A phenylalanine on one helix of bacterial translation initiation factor IF-3 lies beside a hydrophobic patch of strand residues, bordered by loops and charged side chains. This surface is the site for a helical minibinder of 87 residues.

The target sequence is: MSAIAAQEPRLNEEITARECRLIGFDGEQMGIYPVVQAQRIADDEGLDLVEIAPMADPPVCRIMDYGKFKYDQAIKAKQARKNQSKIETKEMKFRPKIDVGDYTTKKKHVLRFLDGGNKVKITIMFRGREMAHPEQGLTILERLADDLKDVAVIENQPKMEGRNMHMLIAPLPSAVAAKKKKENEQKEEEGKADNA

The starting binder is: SREERERRERIEGLRYHAGPQLELVEELLDRYDGTEEERRELEEFRDAVERAMANPNLREQEAQLLDIFVRGQALLVRVLDGAQRRQ

Predicted complex (target, then binder):
């Protein structure tokens, strides 16, 4: 990792080059300027001269409000970390002899959790005589994994721990985008039919 | 941990480098009048930055941002040179 990659861009008096390709506040190309003159232009506008492409020859510098940019970037980074740290593992419990209605209801809850970006721990709870037939729990987990294969991935395969069998699933990164694209295509088709 | 904190600091620095470059790329795309190949390269740069910024895997994000920073400057200079000559 280079020292440049670990450091903020050079600003104002930190810029060591003698000349720069100057980009104005609104993105206009101003041409090649001595850095001293470019700095004066930035100062006159109450802005910063920022070396945005230091490896170029001459370096590319831009007139911008770096304090505001840095503040905005810090806010975005905080929100990304806060949203990331709110990802939870939800738990959904099934019985080995679950009926179709209850299965469907719980599957809808699992889908809702996955759509929210959460991992889901699927737990099959065995009781009494059910312990003699662990394959019934595996069948349910395999069915659920197959039902959800377009939106989730198995992170932990089914495993028996005591009287419970667990599987951990996580949302596929592209599943929400794929569903939104499909929904948008459906809406466009309906719109065309109405107009026709 | 110390390693994770240091990685987050390096990523923060890389974001400060990539951000102003991305802003310039978006402005260039808004008024681009050069070759289709260069337009595609600018679009790929923008998309790569956006994917890296959204990547929750910090090790991958760091590698992505470093690669973007190293490769992106040559692209920017080529595009700026072309645009300047066409003015």
């Amino acid at each position: 990792m280079s020292a440049i990659a670990a450091q903020e861009p050079r600003l104002n008096e930190e810029i060591t080059a003698r000349e720069c390709r100057l980009i104005g506040f609104d993105g206009e190309q101003m041409g090649i300027y001595p850095v001293v003159q470019a700095q004066r232009i930035a100062d006159d506008e109450g802005l910063d001269l920022v070396e945005i492409a230091p490896m170029a020859d001459p370096p590319v510098c831009r007139i911008m409000d770096y304090g505001k940019f840095k503040y905005d970037q810090a806010i975005k980074a905080k929100q990304a970390r806060k949203n990331q740290s709110k990802i939870e593992t939800k738990e959904m419990k099934f019985r080995p002899k679950i009926d179709v209605g209850d299965y469907t209801t719980k599957k809808k809850h699992v889908l809702r959790f996955l759509d929210g970006g959460n991992k889901v721990k699927i737990t099959i709870m065995f009781r009494g005589r059910e312990m003699a037939h662990p394959e019934q729990g595996l069948t349910i987990l395999e069915r659920l994994a197959d039902d959800l294969k377009d939106v989730a991935v198995i992170e932990n395969q089914p495993k028996m721990e005591g009287r419970n069998m667990h599987m951990l699933i996580a949302p596929l990164p592209s599943a929400v985008a794929a569903k939104k694209k499909k929904e948008n295509e459906q809406k466009e088709e309906e719109g065309k039919a109405d107009n026709a | 941990s110390r390693e994770e904190r240091e990685r987050r600091e390096r990523i923060e620095g890389l974001r400060y480098h990539a951000g102003p470059q991305l802003e310039l790329v978006e402005e260039l795309l808004d008024r681009y009048d050069g070759t289709e190949e260069e337009r595609r390269e600018l679009e790929e740069f923008r998309d790569a930055v956006e994917r890296a910024m959204a990547n929750p895997n910090l090790r991958e994000q760091e590698a992505q941002l470093l690669d973007i920073f190293v490769r992106g400057q040559a692209l920017l200079v080529r595009v700026l040179d072309g645009a300047q000559r066409r003015q």

All structures and binding effects described here come from prediction, and none has been measured. The binder meets the target with its first and third helices. Each mutant is made from the best design so far, called the parent, and replaces it only by outperforming it.

## Mutant 1: positions 16 and 81

Changing binder Tyr16 to His and Asp81 to Ala gives a mutant that greatly underperforms the parent in silico. In the parent, Tyr16 on helix 1 rests against the target's Glu8, Lys70 and Gln73, while Asp81 on helix 3 forms a salt bridge with target Arg21. Histidine offers less surface and alanine no charge, so either could be responsible. The mutant has no reliable pose to inspect.

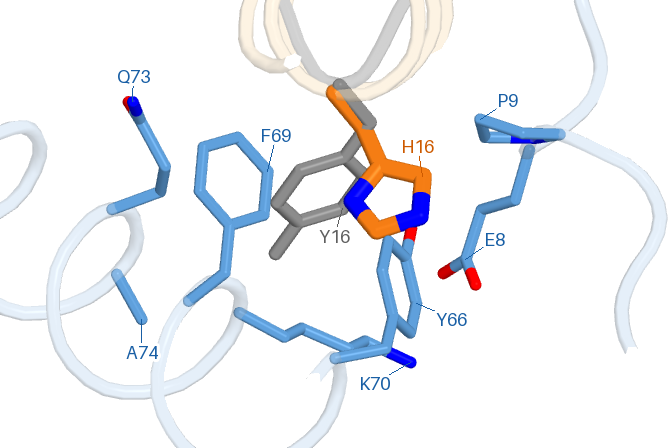
Tyr16 to His, laid onto the parent's pose near target Glu8, Lys70 and Gln73, with the old side chain gray, the new one orange and target residues blue. Throughout, dashed lines are the polar contacts of just the one model drawn; a bond that most other predictions lack is treated as absent in the text.

## Mutant 2: positions 14 and 69

With Leu14 to Phe and Phe69 to Ile, the binder underperforms by a wide margin in silico. Leu14 normally touches target Ala5, and the binder's Phe69 lies against target Ile4 and Pro54. Both replacements are hydrophobic, but one adds bulk and the other trades a flat ring for a branched chain. A shape mismatch is plausible, though no dependable pose emerges to locate it.

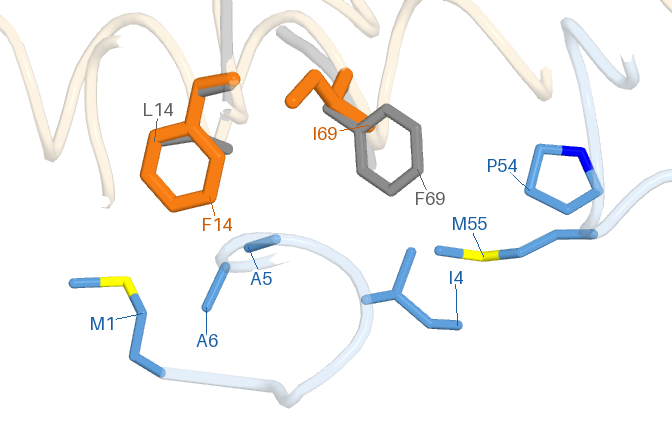
Leu14 to Phe and Phe69 to Ile, laid onto the parent's pose near target Ile4, Ala5 and Pro54.

## Mutant 3: positions 31 and 81

Arg31 to Gln, paired with Asp81 to Leu, also underperforms severely in silico, and its placement is uncertain. The parent's Arg31 only grazes the target loop of Asp26, Gly27 and Glu28. Glutamine gives up a positive charge near that acidic loop, and leucine cannot pair with target Arg21. Either loss of charge may matter.

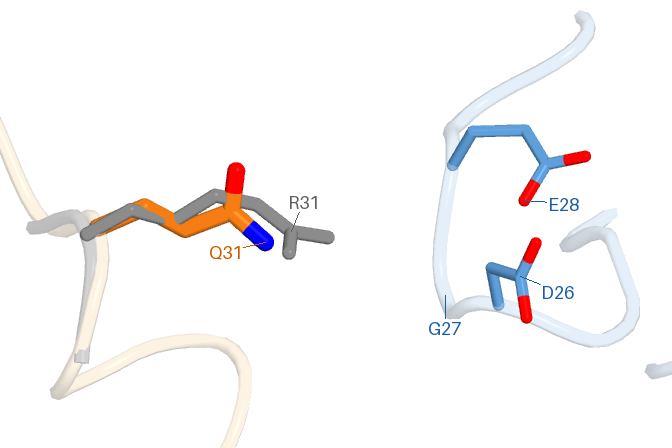
Arg31 to Gln, laid onto the parent's pose beside target Asp26, Gly27 and Glu28.

## Mutant 4: position 70

Val70 to Ala outperforms the parent in silico and is carried forward. Valine on helix 3 makes no lasting target contact, and alanine merely brushes target Met1. Elsewhere, binder His17 gains contact with target Ala5, binder Phe69 leaves target Ile4, and binder Arg8 is no longer close to the like-charged target Arg81. Relief of that repulsion, or alanine's greater preference for helices, may explain the gain.

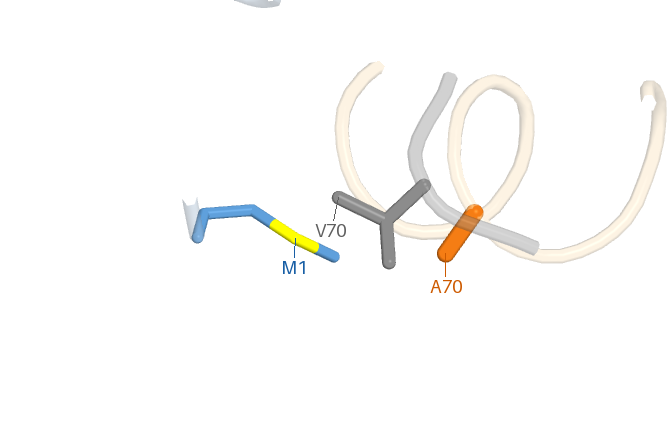
Val70 to Ala, with target Met1.

## Mutant 5: position 73

The single mutation Gln73 to Met underperforms drastically in silico. The binder's glutamine fits against target Ala53 and Met55 and hydrogen-bonds to the Met55 backbone. Methionine is similar in size but lacks the amide. Since no credible pose remains, that hydrogen bond probably helps to position helix 3.

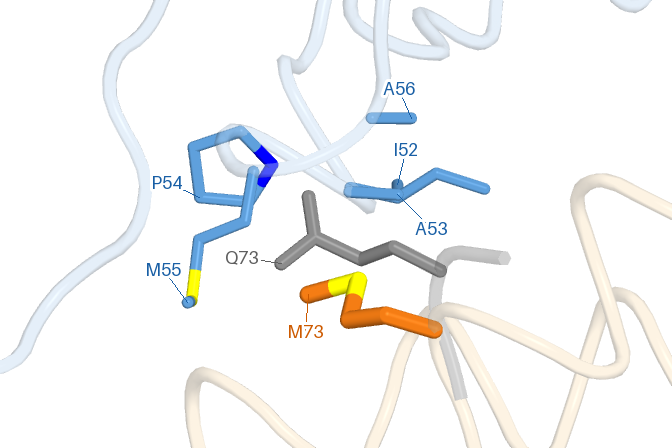
Gln73 to Met, beside target Ala53, Pro54 and Met55.

## Mutant 6: positions 20 and 80

Combining Pro20 to Trp with Leu80 to Ala yields a binder that heavily underperforms in silico. Pro20 sits against the target's Ile52, Met64 and Phe69. Leu80 covers a second patch, formed by target Arg21, Ile23, Gln29 and Val60. Tryptophan may overfill the first, and alanine may leave the second bare, but the mutant cannot be placed well enough to tell.

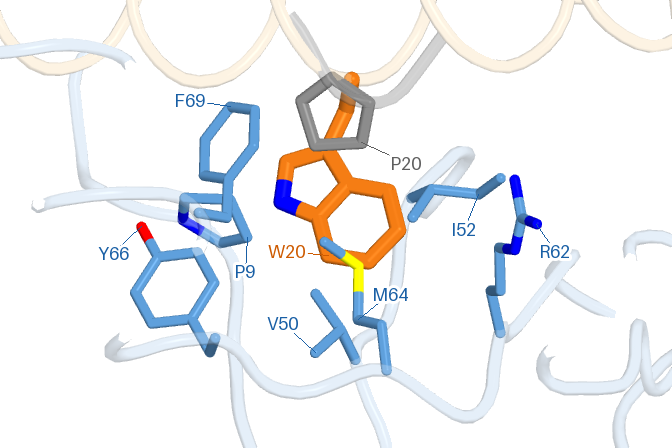
Pro20 to Trp, laid onto the parent's pose among target Ile52, Met64 and Phe69.

## Mutant 7: position 24

Leu24 to Glu underperforms markedly in silico and has no trustworthy pose. The leucine, on helix 1, presses against target Ile23. A carboxylate there would have to shed water to face a hydrocarbon, which is a likely cause.

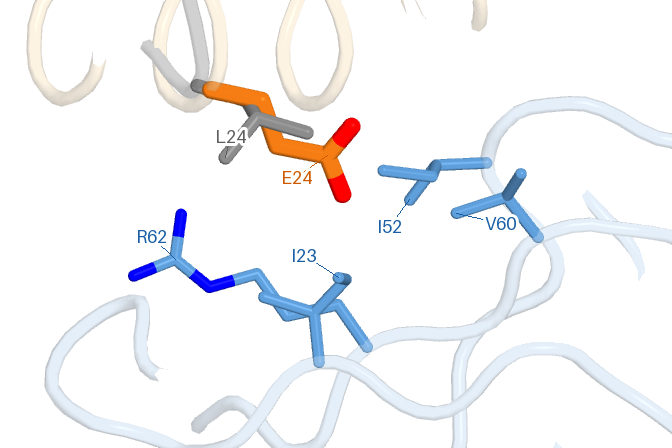
Leu24 to Glu, laid onto the parent's pose near target Ile23, Ile52, Val60 and Arg62.

## Mutant 8: position 9

When Glu9 is changed to Ala, the mutant matches the parent in silico and is not kept. Both side chains only skim target Ala6, so the glutamate appears to contribute little.

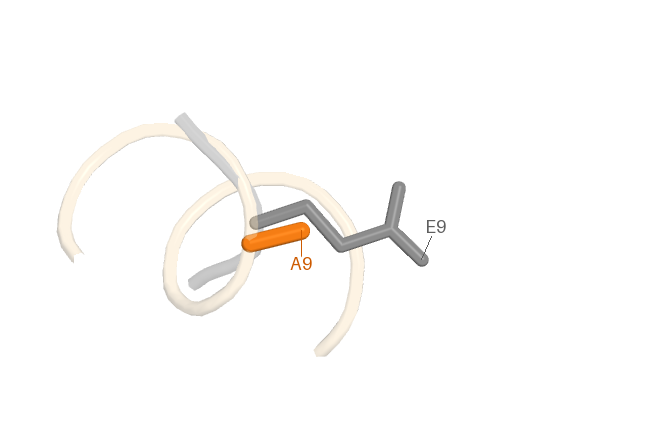
Glu9 to Ala, with the parent laid onto the new pose and no target residue near enough to be drawn.

## Mutant 9: positions 80 and 81

A mutant carrying Leu80 to Ile and Asp81 to Thr substantially underperforms in silico. Isoleucine still meets target Arg21 and Gln29, but loses Ile23, Val60 and the hydrogen bond from the binder's backbone to Gln29. Threonine hardly reaches Arg21, so the salt bridge goes too. New contacts, binder His17 with target Glu8 and a hydrogen bond from binder Gln84 to Arg21, evidently do not compensate. Every replacement of Asp81 has fared badly, though always alongside another mutation.

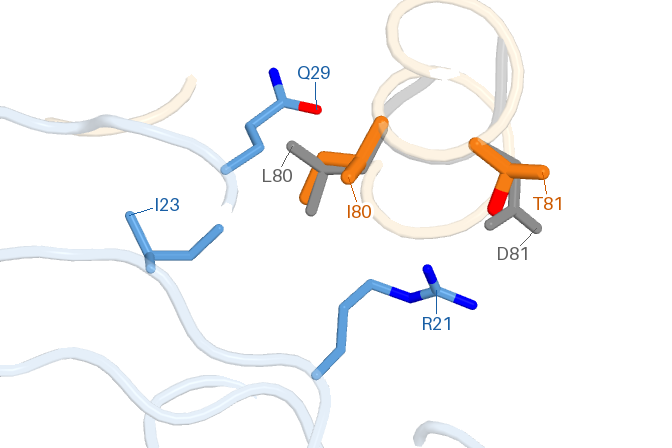
Leu80 to Ile and Asp81 to Thr by target Arg21, Ile23 and Gln29, with the parent laid onto the new pose.

## Mutant 10: position 24

Leu24 to Lys underperforms the parent sharply in silico. The leucine's contact with target Ile23 gives way to no well-defined pose. Because glutamate behaves the same way, the problem is probably a charge of either sign on this hydrophobic surface.

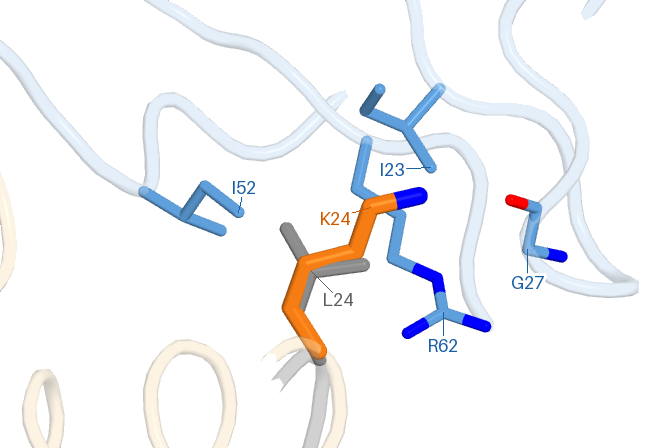
Leu24 to Lys, laid onto the parent's pose near target Ile23, Ile52 and Arg62.

## Mutant 11: positions 15 and 24

Together, Arg15 to Gln and Leu24 to Ile underperform in silico. Either residue at position 15 makes only glancing contact with target Gln73. Ile24 keeps target Ile23 and adds Ile52 and Arg62, but binder Leu80 loses its backbone hydrogen bond to target Gln29. The setback is smaller than with charged residues at 24, consistent with a hydrophobic preference, although added contacts clearly do not guarantee improvement.

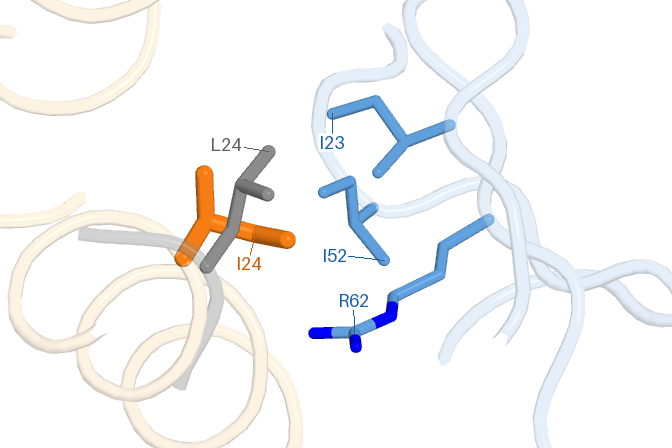
Leu24 to Ile, with target Ile23, Ile52 and Arg62.

## Mutant 12: positions 27 and 69

Glu27 to Asn with Phe69 to Tyr performs on a par with the parent in silico, so the parent stays. The salt bridge from Glu27 to target Arg62 fades to light contact with Asp26, Gly27 and Arg62. Tyrosine keeps the phenylalanine's contacts with target Ala5 and Pro54 but not Met55. The salt bridge may be dispensable, unless tyrosine offsets its loss.

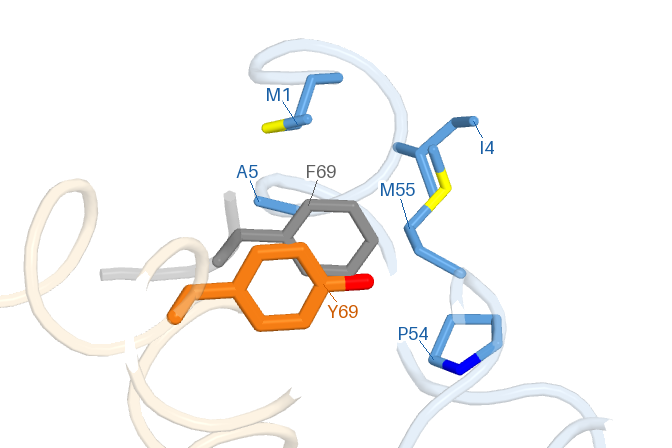
Phe69 to Tyr, near target Ala5, Pro54 and Met55.

## Mutant 13: position 17

Mutating His17 to Ser produces a new parent, which outperforms the old one in silico. Histidine hydrogen-bonds to the backbone of target Ile4 and Gln7 and leans on Ala5 and Pro9. Serine retains only the bond to Gln7. These losses do not explain the gain, but a small polar residue may fit this loop more easily.

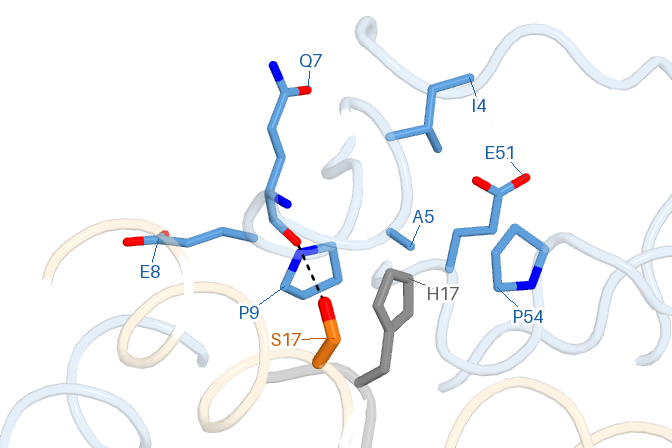
His17 to Ser, beside target Ile4, Ala5, Gln7 and Pro9.

## Mutant 14: positions 9 and 21

In silico, Glu9 to Lys plus Gln21 to Glu underperforms by a large margin, with no convincing pose. Glu9 is peripheral, whereas Gln21 hydrogen-bonds to the backbone of target Ile52. Glutamate cannot donate a hydrogen bond as the amide can, making it the likelier cause, although lysine at 9 is untested alone.

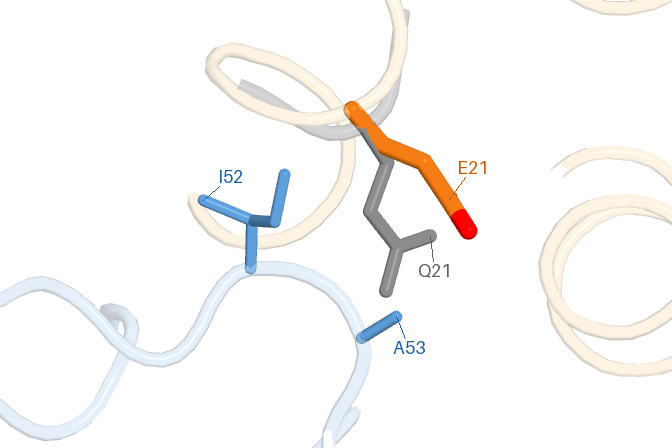
Gln21 to Glu, with target Ile52 and Ala53.

## Mutant 15: positions 69 and 70

Phe69 to Tyr, now joined by Ala70 to Arg, outperforms the parent in silico, and both mutations are kept. Either ring lies on target Pro54, and neither residue at 70 holds a steady target contact. Binder Pro20 picks up contact with target Met64, suggesting a subtle change in seating that cannot be assigned to either mutation.

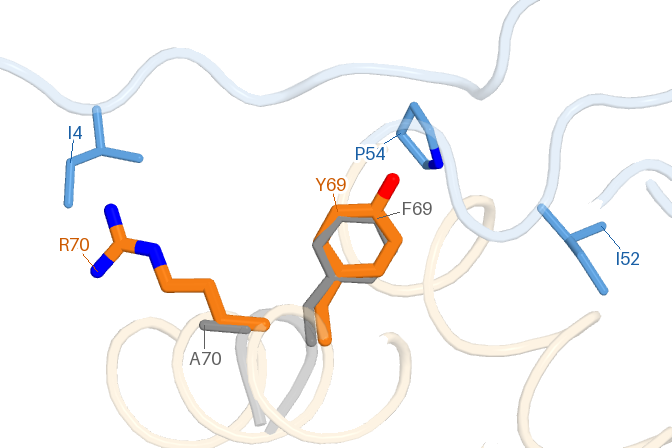
Phe69 to Tyr and Ala70 to Arg near target Ile4, Ile52 and Pro54, with the parent laid onto the new pose.

## Mutant 16: position 61

The Gln61 to Ser mutant underperforms in silico. Neither side chain persistently touches the target, yet binder Pro20 loses its contact with target Met64. The effect is presumably indirect, perhaps because serine supports helix 3 less well.

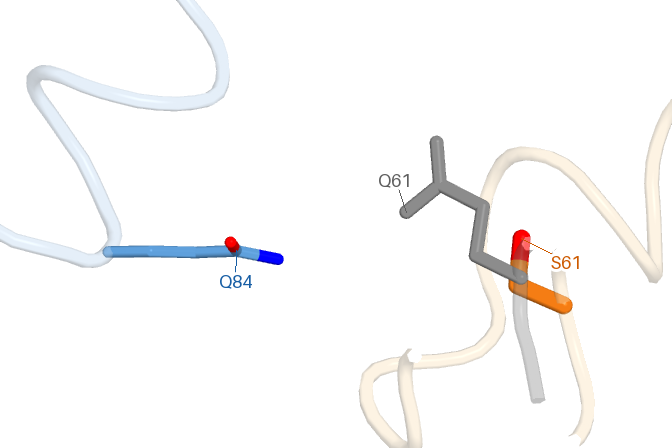
Gln61 to Ser, with target Gln84.

## Mutant 17: positions 9 and 60

Introducing Glu9 to Tyr and Glu60 to Leu leaves the binder level with the parent in silico, and neither is retained. Position 9 stays clear of the target. Leu60, unlike the glutamate, brushes target Pro171, Leu172 and Pro173, and the pose shifts. Extra hydrophobic surface at these margins seems to offer little.

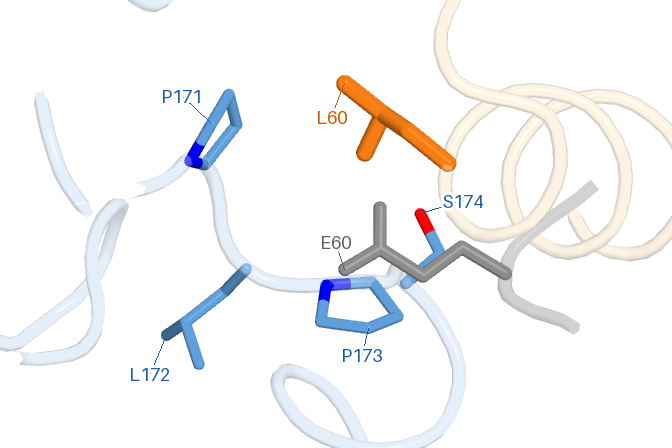
Glu60 to Leu, near target Pro171, Leu172 and Pro173.

## Mutant 18: positions 16 and 20

With Tyr16 to Arg and Pro20 to Leu, the mutant outperforms the parent in silico and replaces it. Where tyrosine simply rested on target Glu8, arginine forms a salt bridge. It also keeps target Phe69 and Lys70, and exchanges Gln73 for Pro9. Leu20 preserves proline's contacts with target Ile52, Met64 and Phe69 and extends to Pro9, Val50 and Tyr66. The pose shifts, and the backbone of binder Arg15 gains a hydrogen bond to target Gln73. Charge pairing and fuller hydrophobic packing may both contribute.

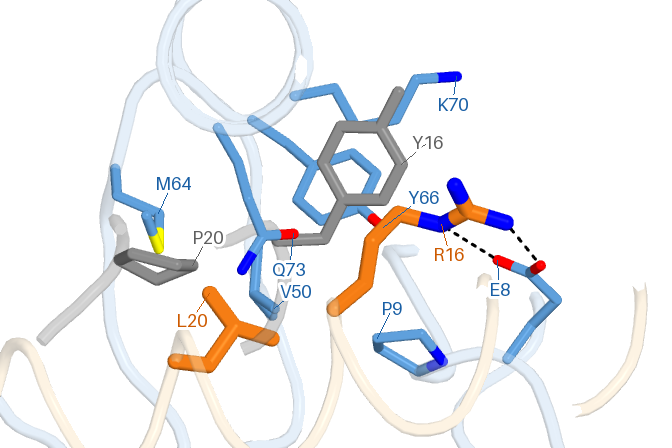
Tyr16 to Arg and Pro20 to Leu, among target Glu8, Pro9, Val50, Met64, Tyr66 and Lys70.

## The resulting binder

Mutant 18 is the best design overall. It far outperforms the starting binder in silico and has a confidently predicted interface. Its accumulated mutations are Tyr16 to Arg, His17 to Ser, Pro20 to Leu, Phe69 to Tyr and Val70 to Arg.

Its sequence is: SREERERRERIEGLRRSAGLQLELVEELLDRYDGTEEERRELEEFRDAVERAMANPNLREQEAQLLDIYRRGQALLVRVLDGAQRRQ

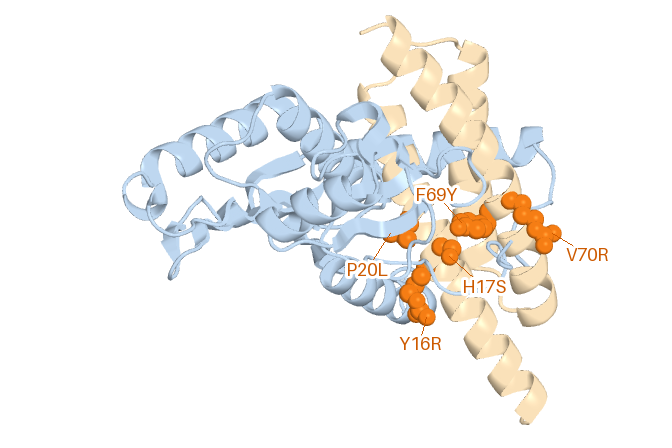
The final complex, with the target pale blue, the binder pale orange and side chains that differ from the start as orange spheres.

## What the target asks of a binder

On helix 1, the predictions favor leucine at 20 for the hydrophobic patch around target Ile52, Met64 and Phe69, together with arginine at 16 to pair with target Glu8. They also favor a small polar residue at 17, glutamine at 21 for the target's Ile52 backbone, and leucine at 24.

On helix 3, they favor an aromatic ring at 69 against target Pro54, glutamine at 73 for the target's Met55 backbone, leucine at 80 over target Ile23 and Val60, and aspartate at 81 opposite target Arg21. The evidence is most direct for 17, 24 and 73, which were mutated singly.

The predictions argue against a charge at 24, against losing the amides that bond to the target's backbone, and against shortening or reshaping the Leu80 and Asp81 pair. Position 9 tolerates alanine and tyrosine, but positions 61 and 70 show that residues with little target contact can still alter predicted binding.